# Swapping residues in a minibinder against a Streptomyces barstar-domain protein

The target, a barstar (barnase inhibitor) domain-containing protein from Streptomyces: MTDTLDLWSTEGAWLHVQTRDVTAMAVDLVPPPGITFTGRLDGARMGDSDGVFEQFWNQFRFPDYFGWNWPALSDCLRDLQWIKADRYLVVIENAGSVLDGTPDDWETFLGTLHRASAHWANPHEKPAGVGIPFNVLLVCDPEEVAEVRERVSVMVADV

The starting binder, 65 residues long: DDEEIVYEAYAELILDGSDFFLGAAVDNEAIMAEFLEYFENHPDEFEENRKEIAEELYEKYIESQ

The predicted pose of the binder on its target:
């Protein structure tokens, strides 16, 4: 029996950490009916903030006004008007490599993602009055999972 | 069963698909139906070449949009 990932929820715990196991993840990765946008980022290319911004810019098709800094990333992730979908999923492969060059940025990184998820989930900020799932799946090697989960736990505890 | 095999193909596409899967908003029912139809007609081939076939079907679907 496998633990269930809830990648399509608006109810919190939006930042998920797993090792890469296609069979164990299969049922959880298939979205409900409707339009789903999945952006896959390569953590090996995200060793500093510029790499983070480039991966999101490319995979989420950020518009020309993107400012290439953390507030700009936050603004674009909360907007996404150019990708209309019923739900969003960010998949970050090689998550243990993210910000290896600037590890102090991890708190800002996770906080930016968490606030985007909270924004989308808030039904009072949506025209239809229904929250939209925005979840993040951080995929890492087994030897890295404990550290990545700890970083997520620390960020969640601070909110 | 047939749903599990197709679900694994979708998961493999998401986790390990080639760069052409960069950033598409898709109707997952349509993609899953394409995978299932292929599996029903060519089960051994699908199971042996799952990733490559899933990528081909997905690319064809995206190009048809």
């Amino acid at each position: 029996m496998t633990d269930t990932l809830d990648l399509w929820s608006t109810e919190g715990a939006w930042l998920h950490v797993q090792t890469r196991d296609v069979t164990a993840m299969a049922v959880d990765l298939v979205p409900p009916p409707g339009i789903t946008f999945t952006g896959r980022l390569d953590g090996a290319r995200m060793g500093d903030s510029d790499g983070v911004f480039e991966q999101f810019w490319n995979q989420f098709r950020f518009p020309d006004y993107f400012g290439w800094n953390w507030p700009a990333l936050s603004d674009c992730l909360r907007d996404l008007q150019w990708i209309k979908a019923d739900r969003y999923l960010v998949v970050i492969e090689n998550a243990g490599s993210v910000l290896d060059g600037t590890p102090d940025d991890w708190e800002t990184f996770l906080g930016t993602l968490h606030r985007a998820s909270a924004h989308w989930a808030n039904p009072h900020e949506k025209p239809a009055g229904v929250g939209i799932p925005f979840n993040v799946l951080l995929v890492c090697d087994p030897e890295e999972v404990a550290e990545v989960r700890e970083r997520v736990s620390v960020m969640v505890a601070d909110v | 069963d047939d749903e599990e095999i197709v679900y694994e193909a979708y998961a493999e596409l998401i986790l390990d698909g080639s760069d052409f899967f960069l950033g598409a908003a898709v109707d997952n029912e349509a993609i899953m139906a394409e995978f299932l139809e292929y599996f029903e007609n060519h089960p051994d081939e699908f199971e042996e070449n799952r990733k490559e076939i899933a990528e081909e079907l997905y690319e064809k679907y995206i190009e048809s949009q």

In the starting model, the binder's first helix lies against the target's Val22 to Pro31 and reaches Thr38 and Arg40 on a strand. A long binder loop then runs past the target's Phe37 and Thr36, and the second helix begins beside the target's Pro31 to Pro33.

Every structure and outcome here comes from computation, not measurement. Each candidate is built on the best design so far, the reference, and compared with it.

## V6F

Binder Val6, in the first helix, makes no steady target contact. Relative to the reference, V6F makes the predicted interaction much weaker. The candidate has no reliable pose, which the contacts do not explain.

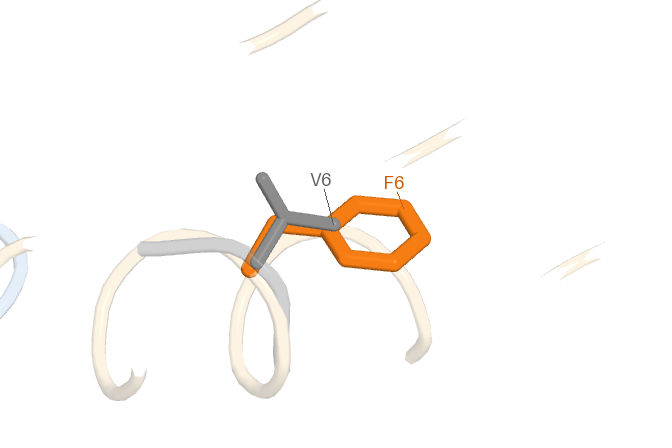
V6F, with no target residue near enough to draw; close-ups show the old side chain in gray, the new in orange and target residues in blue. These views use one predicted model apiece and draw its polar contacts as dashes; the text follows the consensus of the predictions, so the two can differ.

## A11F, G17N and D27G

The binder's helical Ala11 rests on target Ala26 and Leu29. In its loop, Gly17 makes a backbone hydrogen bond to target Arg40, and Asp27 grazes target Gly34 and Ile35. Think of the trio as a large downgrade to predicted binding. No convincing pose emerges. Phenylalanine may overfill alanine's space, but no swap can be singled out.

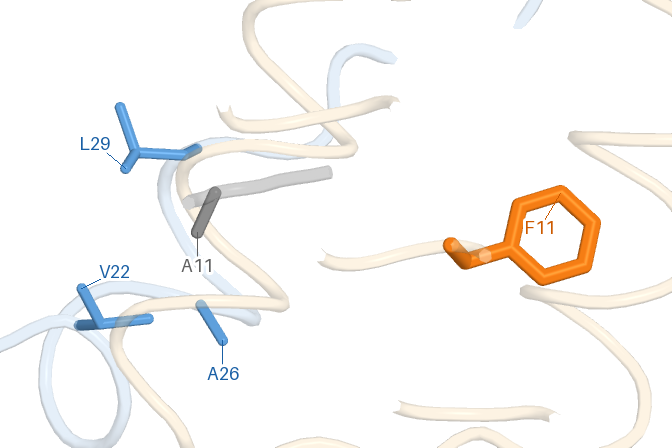
A11F laid onto the earlier pose, with target Val22, Ala26 and Leu29.

## L15Q

Binder Leu15, at the end of the first helix, packs against target Val22, Met25 and Leu29. Taken alone, the L15Q candidate is predicted to bind far less tightly than the reference. Its placement becomes uncertain, probably because a polar amide is costly to bury among hydrophobic side chains.

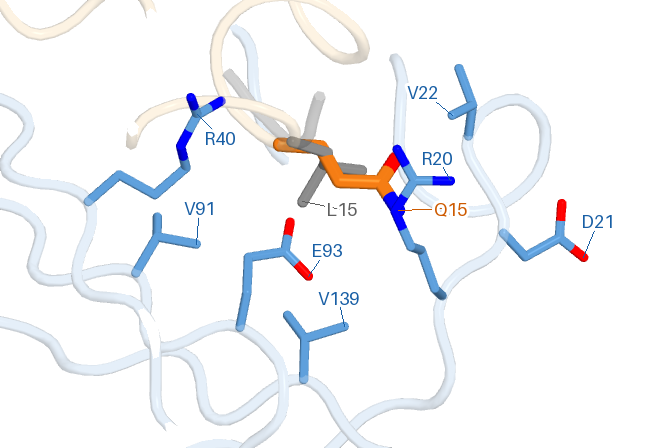
L15Q laid onto the earlier pose, with target residues including Arg20, Val22, Val91 and Val139.

## V26K

Binder Val26, in the loop, pairs backbone to backbone with target Thr36. Relative to the reference, V26K greatly weakens the modelled interaction. No dependable pose remains. Lysine has the same backbone groups, so the loss may reflect valine's stronger preference for an extended, strand-like shape.

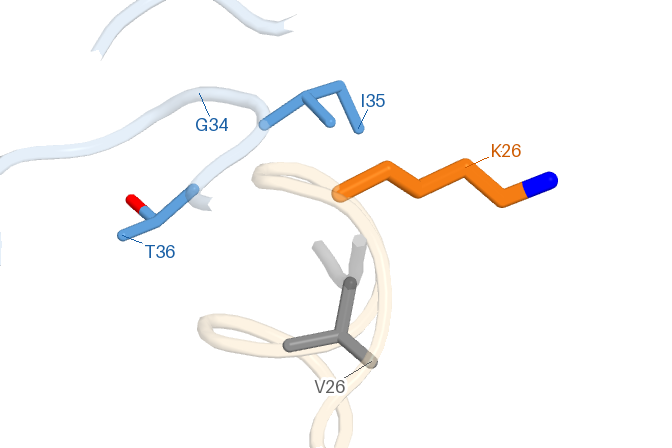
V26K laid onto the earlier pose, with target Gly34, Ile35 and Thr36.

## A24G

Binder Ala24, also in the loop, only brushes target Thr36, Phe37, Thr38 and Arg61. Think of A24G as an upgrade to predicted binding; it becomes the reference. Glycine brushes the same residues, while binder Asn28 loses its hydrogen bonds to the backbone of target Pro31 and Pro32. The contacts do not explain the gain, though glycine may let the loop relax.

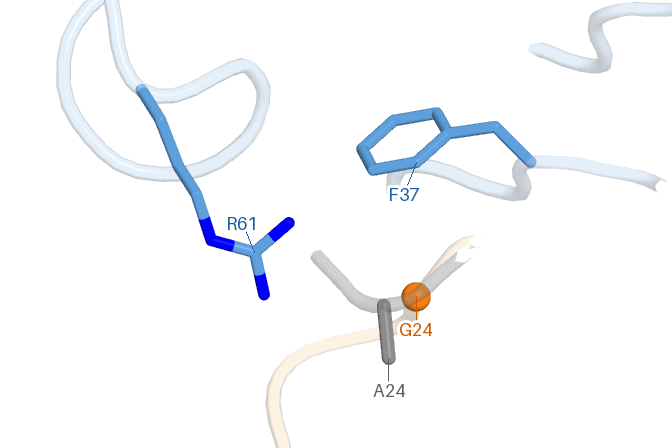
A24G, with target Phe37 and Arg61.

## I14D

Binder Ile14, late in the first helix, packs on target Thr38 and makes a backbone hydrogen bond to target Arg40. The I14D candidate is expected to bind far less tightly than the reference. Aspartate holds no steady contact, the pose shifts, and binder Tyr7, Glu8 and Tyr10 each lose a contact. Isoleucine's hydrophobic bulk seems to help seat the whole helix.

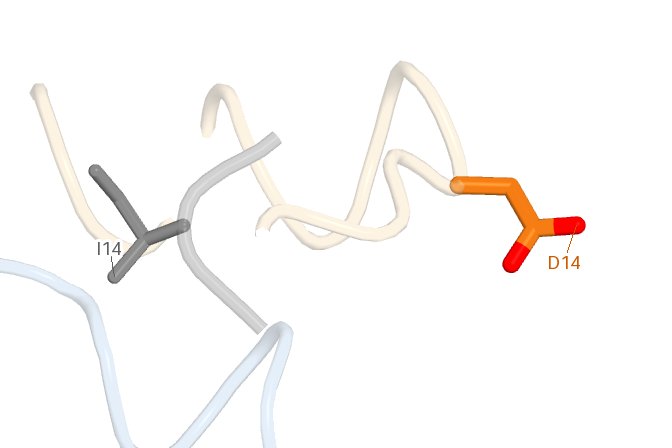
I14D, with the old binder laid onto the new pose and no target residue near enough to draw.

## N28L

Binder Asn28 starts the second helix, where it now packs on target Pro31 and hydrogen-bonds to target Thr36 and the Gly34 backbone. Relative to the reference, N28L makes the predicted interaction weaker. Only the Pro31 packing survives. Leucine's side chain cannot hydrogen-bond, a likely handicap beside exposed target backbone.

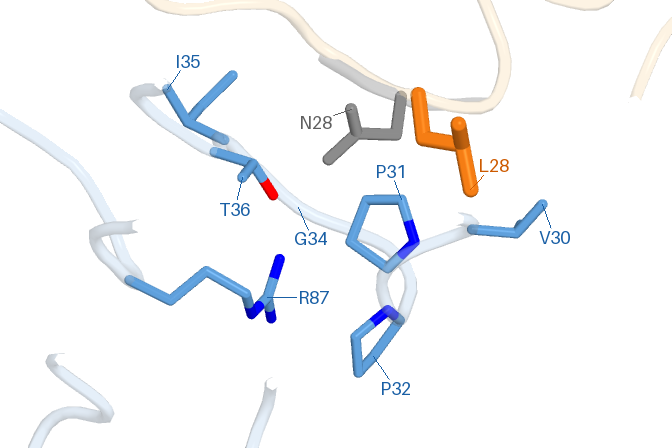
N28L, with target residues including Pro31, Pro32, Gly34 and Thr36.

## E8D, S18A and F21L

The binder's helical Glu8 packs on and hydrogen-bonds to target Thr23. In its loop, Ser18 skims target Arg40 and Phe21 packs against it. Think of this set as a large downgrade to computed binding. The candidate finds no settled pose. Aspartate may fall short of Thr23, but the three effects cannot be separated.

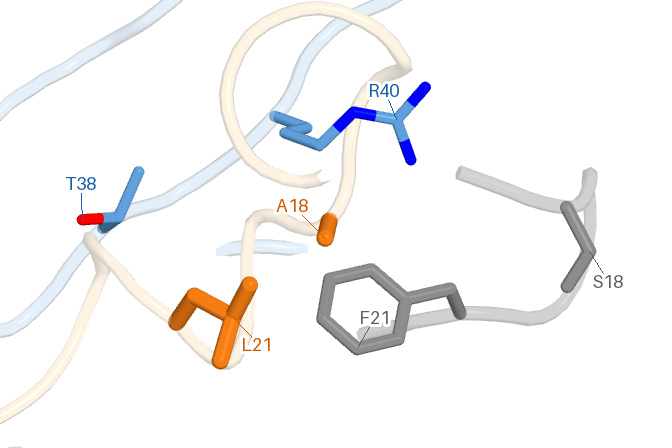
F21L and S18A laid onto the earlier pose, with target Thr38 and Arg40.

## Y7G

Binder Tyr7, in the first helix, covers target Val27 and Val30. Taken alone, the Y7G candidate may well bind less tightly than the reference, the prediction suggests. Glycine scarcely reaches target Ala26 and Val30, and binder Glu8 loses its bond to target Thr23, despite small gains elsewhere. Lost packing and glycine's poor helix propensity could both contribute.

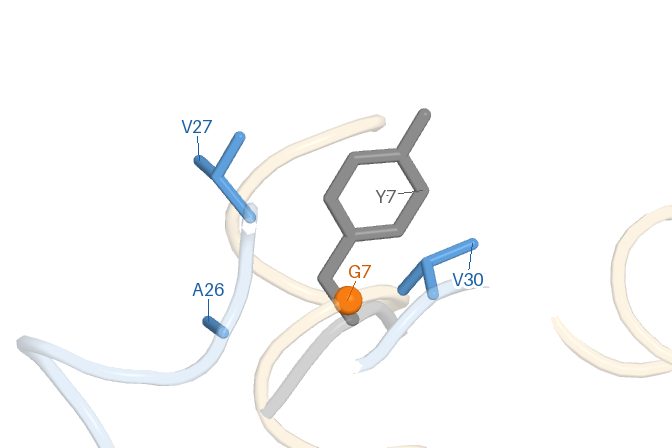
Y7G, with target Ala26, Val27 and Val30.

## I14V

Binder Ile14 still lies on target Thr38, its backbone bonded to target Arg40. Relative to the reference, I14V makes the predicted interaction much weaker. The model cannot place this candidate with confidence. Valine is just one carbon smaller, so, with aspartate also faring badly, the position appears to need both hydrophobicity and reach.

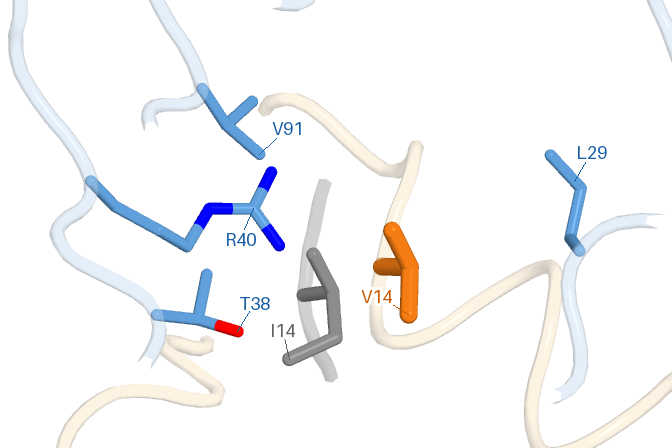
I14V laid onto the earlier pose, with target Leu29, Thr38, Arg40 and Val91.

## N28T

Binder Asn28 again starts from packing on target Pro31 and hydrogen bonds to target Gly34 and Thr36. Think of N28T as a large upgrade to predicted binding; it joins A24G in the reference.

Threonine gives up the Thr36 bond but packs on both Pro31 and Pro32, hydrogen-bonds to the Pro32 backbone and keeps the backbone pairing with Gly34. Farther off, binder Glu12 gains target Val22, and binder Ile14 gains target Val91. A methyl for the proline rings and a hydroxyl for the backbone plausibly make a pairing that neither asparagine nor leucine offers.

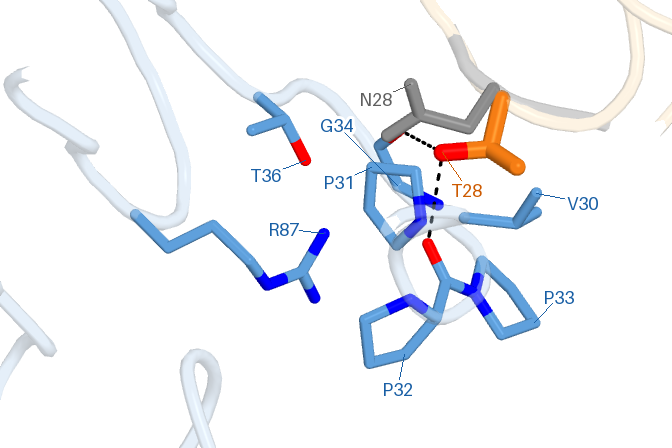
N28T, with target residues including Pro31, Pro32, Gly34 and Thr36.

## L15V

Binder Leu15 now packs on target Val22, Met25, Leu29 and Val139, with a backbone hydrogen bond to target Arg20. The L15V candidate is expected to bind less tightly than the reference. Valine keeps Val22 and Leu29 but trades its other partners for target Thr23 and Ala26, while binder Glu8 lets go of Thr23. It seems suitably greasy but too short for the pocket.

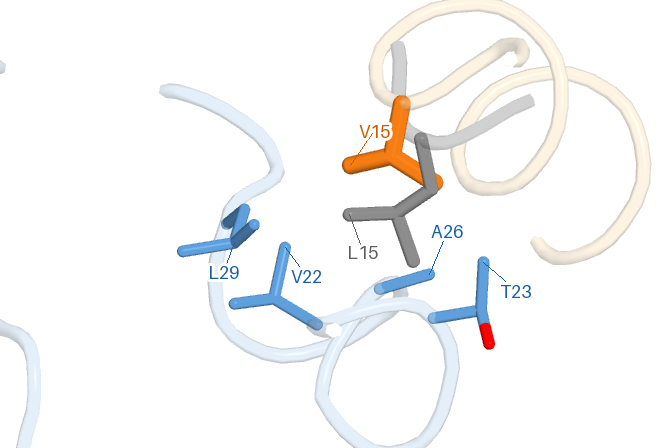
L15V, with the old binder laid onto the new pose, beside target Val22, Thr23, Ala26 and Leu29.

## Y7Q, F21D and A25P

The binder's helical Tyr7 packs on target Val27 and Val30. In its loop, Phe21 packs on target Arg40 and bonds to it through the backbone, and Ala25 touches target Phe37. Relative to the reference, these swaps make the predicted interaction stronger, and all three are carried forward.

Gln7 retains Val30, Asp21 only grazes target Gln59, and Pro25 packs on target Ile35 as well as Phe37. The loop's contacts rearrange: binder Asp19 gains a salt bridge to target Arg45, binder Phe20 a backbone bond to Arg40, and binder Leu22 packing on target Thr38. Binder Asp16 loses its salt bridge to target Arg20, and Ile14 its contact with target Val91. Proline may stiffen the loop usefully, but credit belongs to the set.

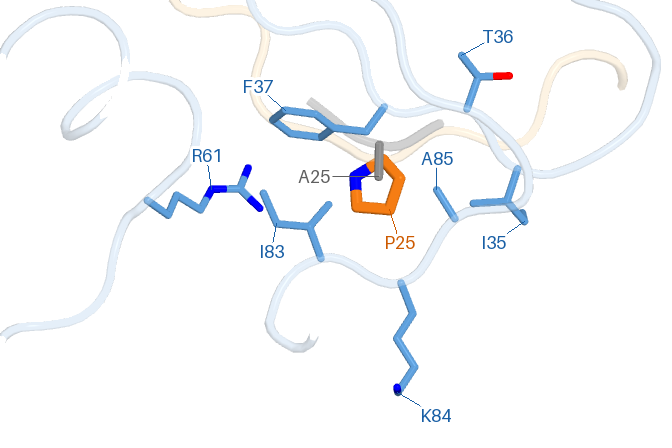
A25P, with target residues including Ile35, Thr36 and Phe37.

## D27Q

Binder Asp27, in the loop, now leans on target Ile35. Think of D27Q as neutral for predicted binding; the reference stays. Glutamine keeps that contact, and binder Glu29 adds a hydrogen bond to the target's Gly34 backbone. The charge at 27 appears dispensable.

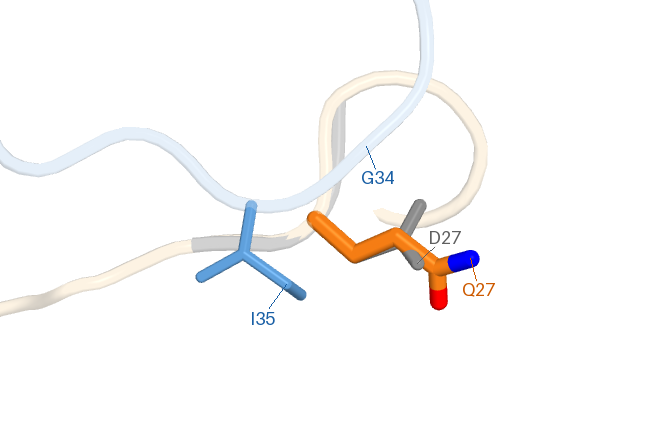
D27Q, with target Gly34 and Ile35.

## E8P

Binder Glu8, midway along the first helix, packs on and hydrogen-bonds to target Thr23. Taken alone, the E8P candidate is predicted to bind far less tightly than the reference. No trustworthy pose is found. Proline cannot make that side-chain bond and probably distorts the helix too.

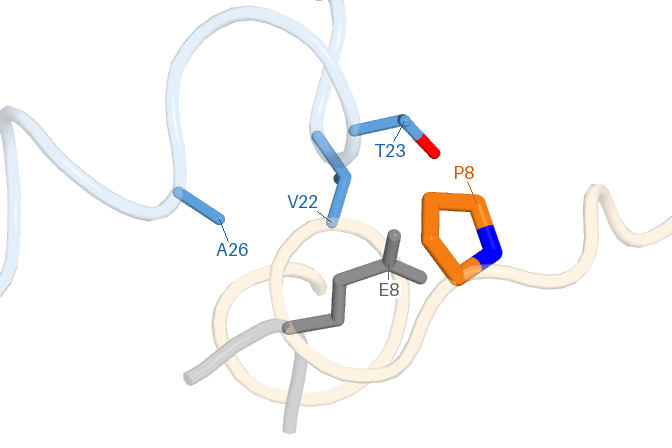
E8P laid onto the earlier pose, with target Val22, Thr23 and Ala26.

## L15I

Binder Leu15 here packs on target Arg20, Val22, Met25 and Leu29, with a backbone bond to Arg20. Relative to the reference, L15I makes the predicted interaction neither stronger nor weaker, and it is not kept. Isoleucine preserves all these contacts, and binder Ser18 gains a backbone bond to target Arg40. Set beside glutamine and valine, this suggests that hydrophobic volume matters more than branching.

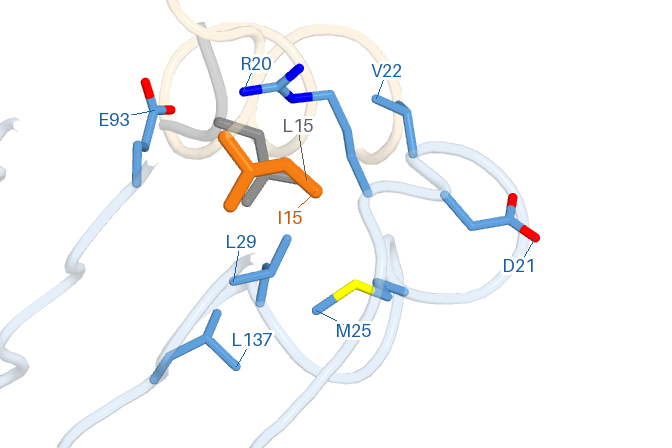
L15I, with target residues including Arg20, Val22, Met25 and Leu29.

## G23K

Binder Gly23, in the loop, lightly touches target Phe37, Thr38 and Arg61. Think of G23K as neutral for predicted binding; the reference is unchanged. Lysine makes a backbone hydrogen bond to Arg61, and its side chain presumably finds room without adding much.

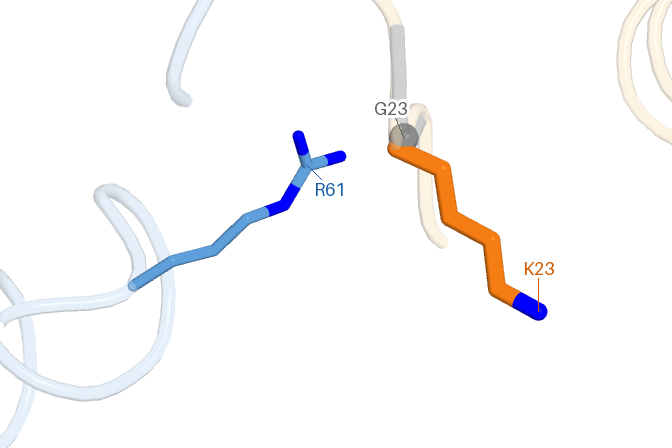
G23K, with target Arg61.

## The final design

The best design combines Y7Q, F21D, A24G, A25P and N28T: DDEEIVQEAYAELILDGSDFDLGGPVDTEAIMAEFLEYFENHPDEFEENRKEIAEELYEKYIESQ

Its interface is modelled with confidence, and it is predicted to bind much better than the start.

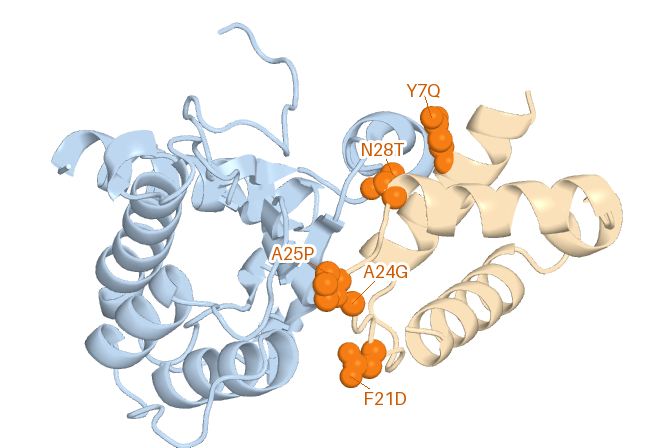
The final complex, with the target pale blue, the binder pale orange and side chains that differ from the start as orange spheres.

## What this target wants

On the binder's first helix, the predictions favor isoleucine at 14 against target Thr38, and leucine or isoleucine at 15 against target Val22, Met25 and Leu29. Smaller or polar replacements fare worse at both. They also favor keeping Val6, Glu8 beside target Thr23, and a side chain at 7 that reaches target Val30, while avoiding glycine at 7 and proline at 8. Keeping Ala11 is prudent, though it was never changed alone.

In the binder's loop, they favor glycine at 24 and valine over lysine at 26, where the backbone pairs with target Thr36. Asp21 and Pro25 are supported only together with Gln7, while 23 tolerates lysine and 27 glutamine. At binder position 28, they favor small, polar threonine and disfavor leucine, apparently because threonine can both pack on the target's prolines and hydrogen-bond to the backbone there.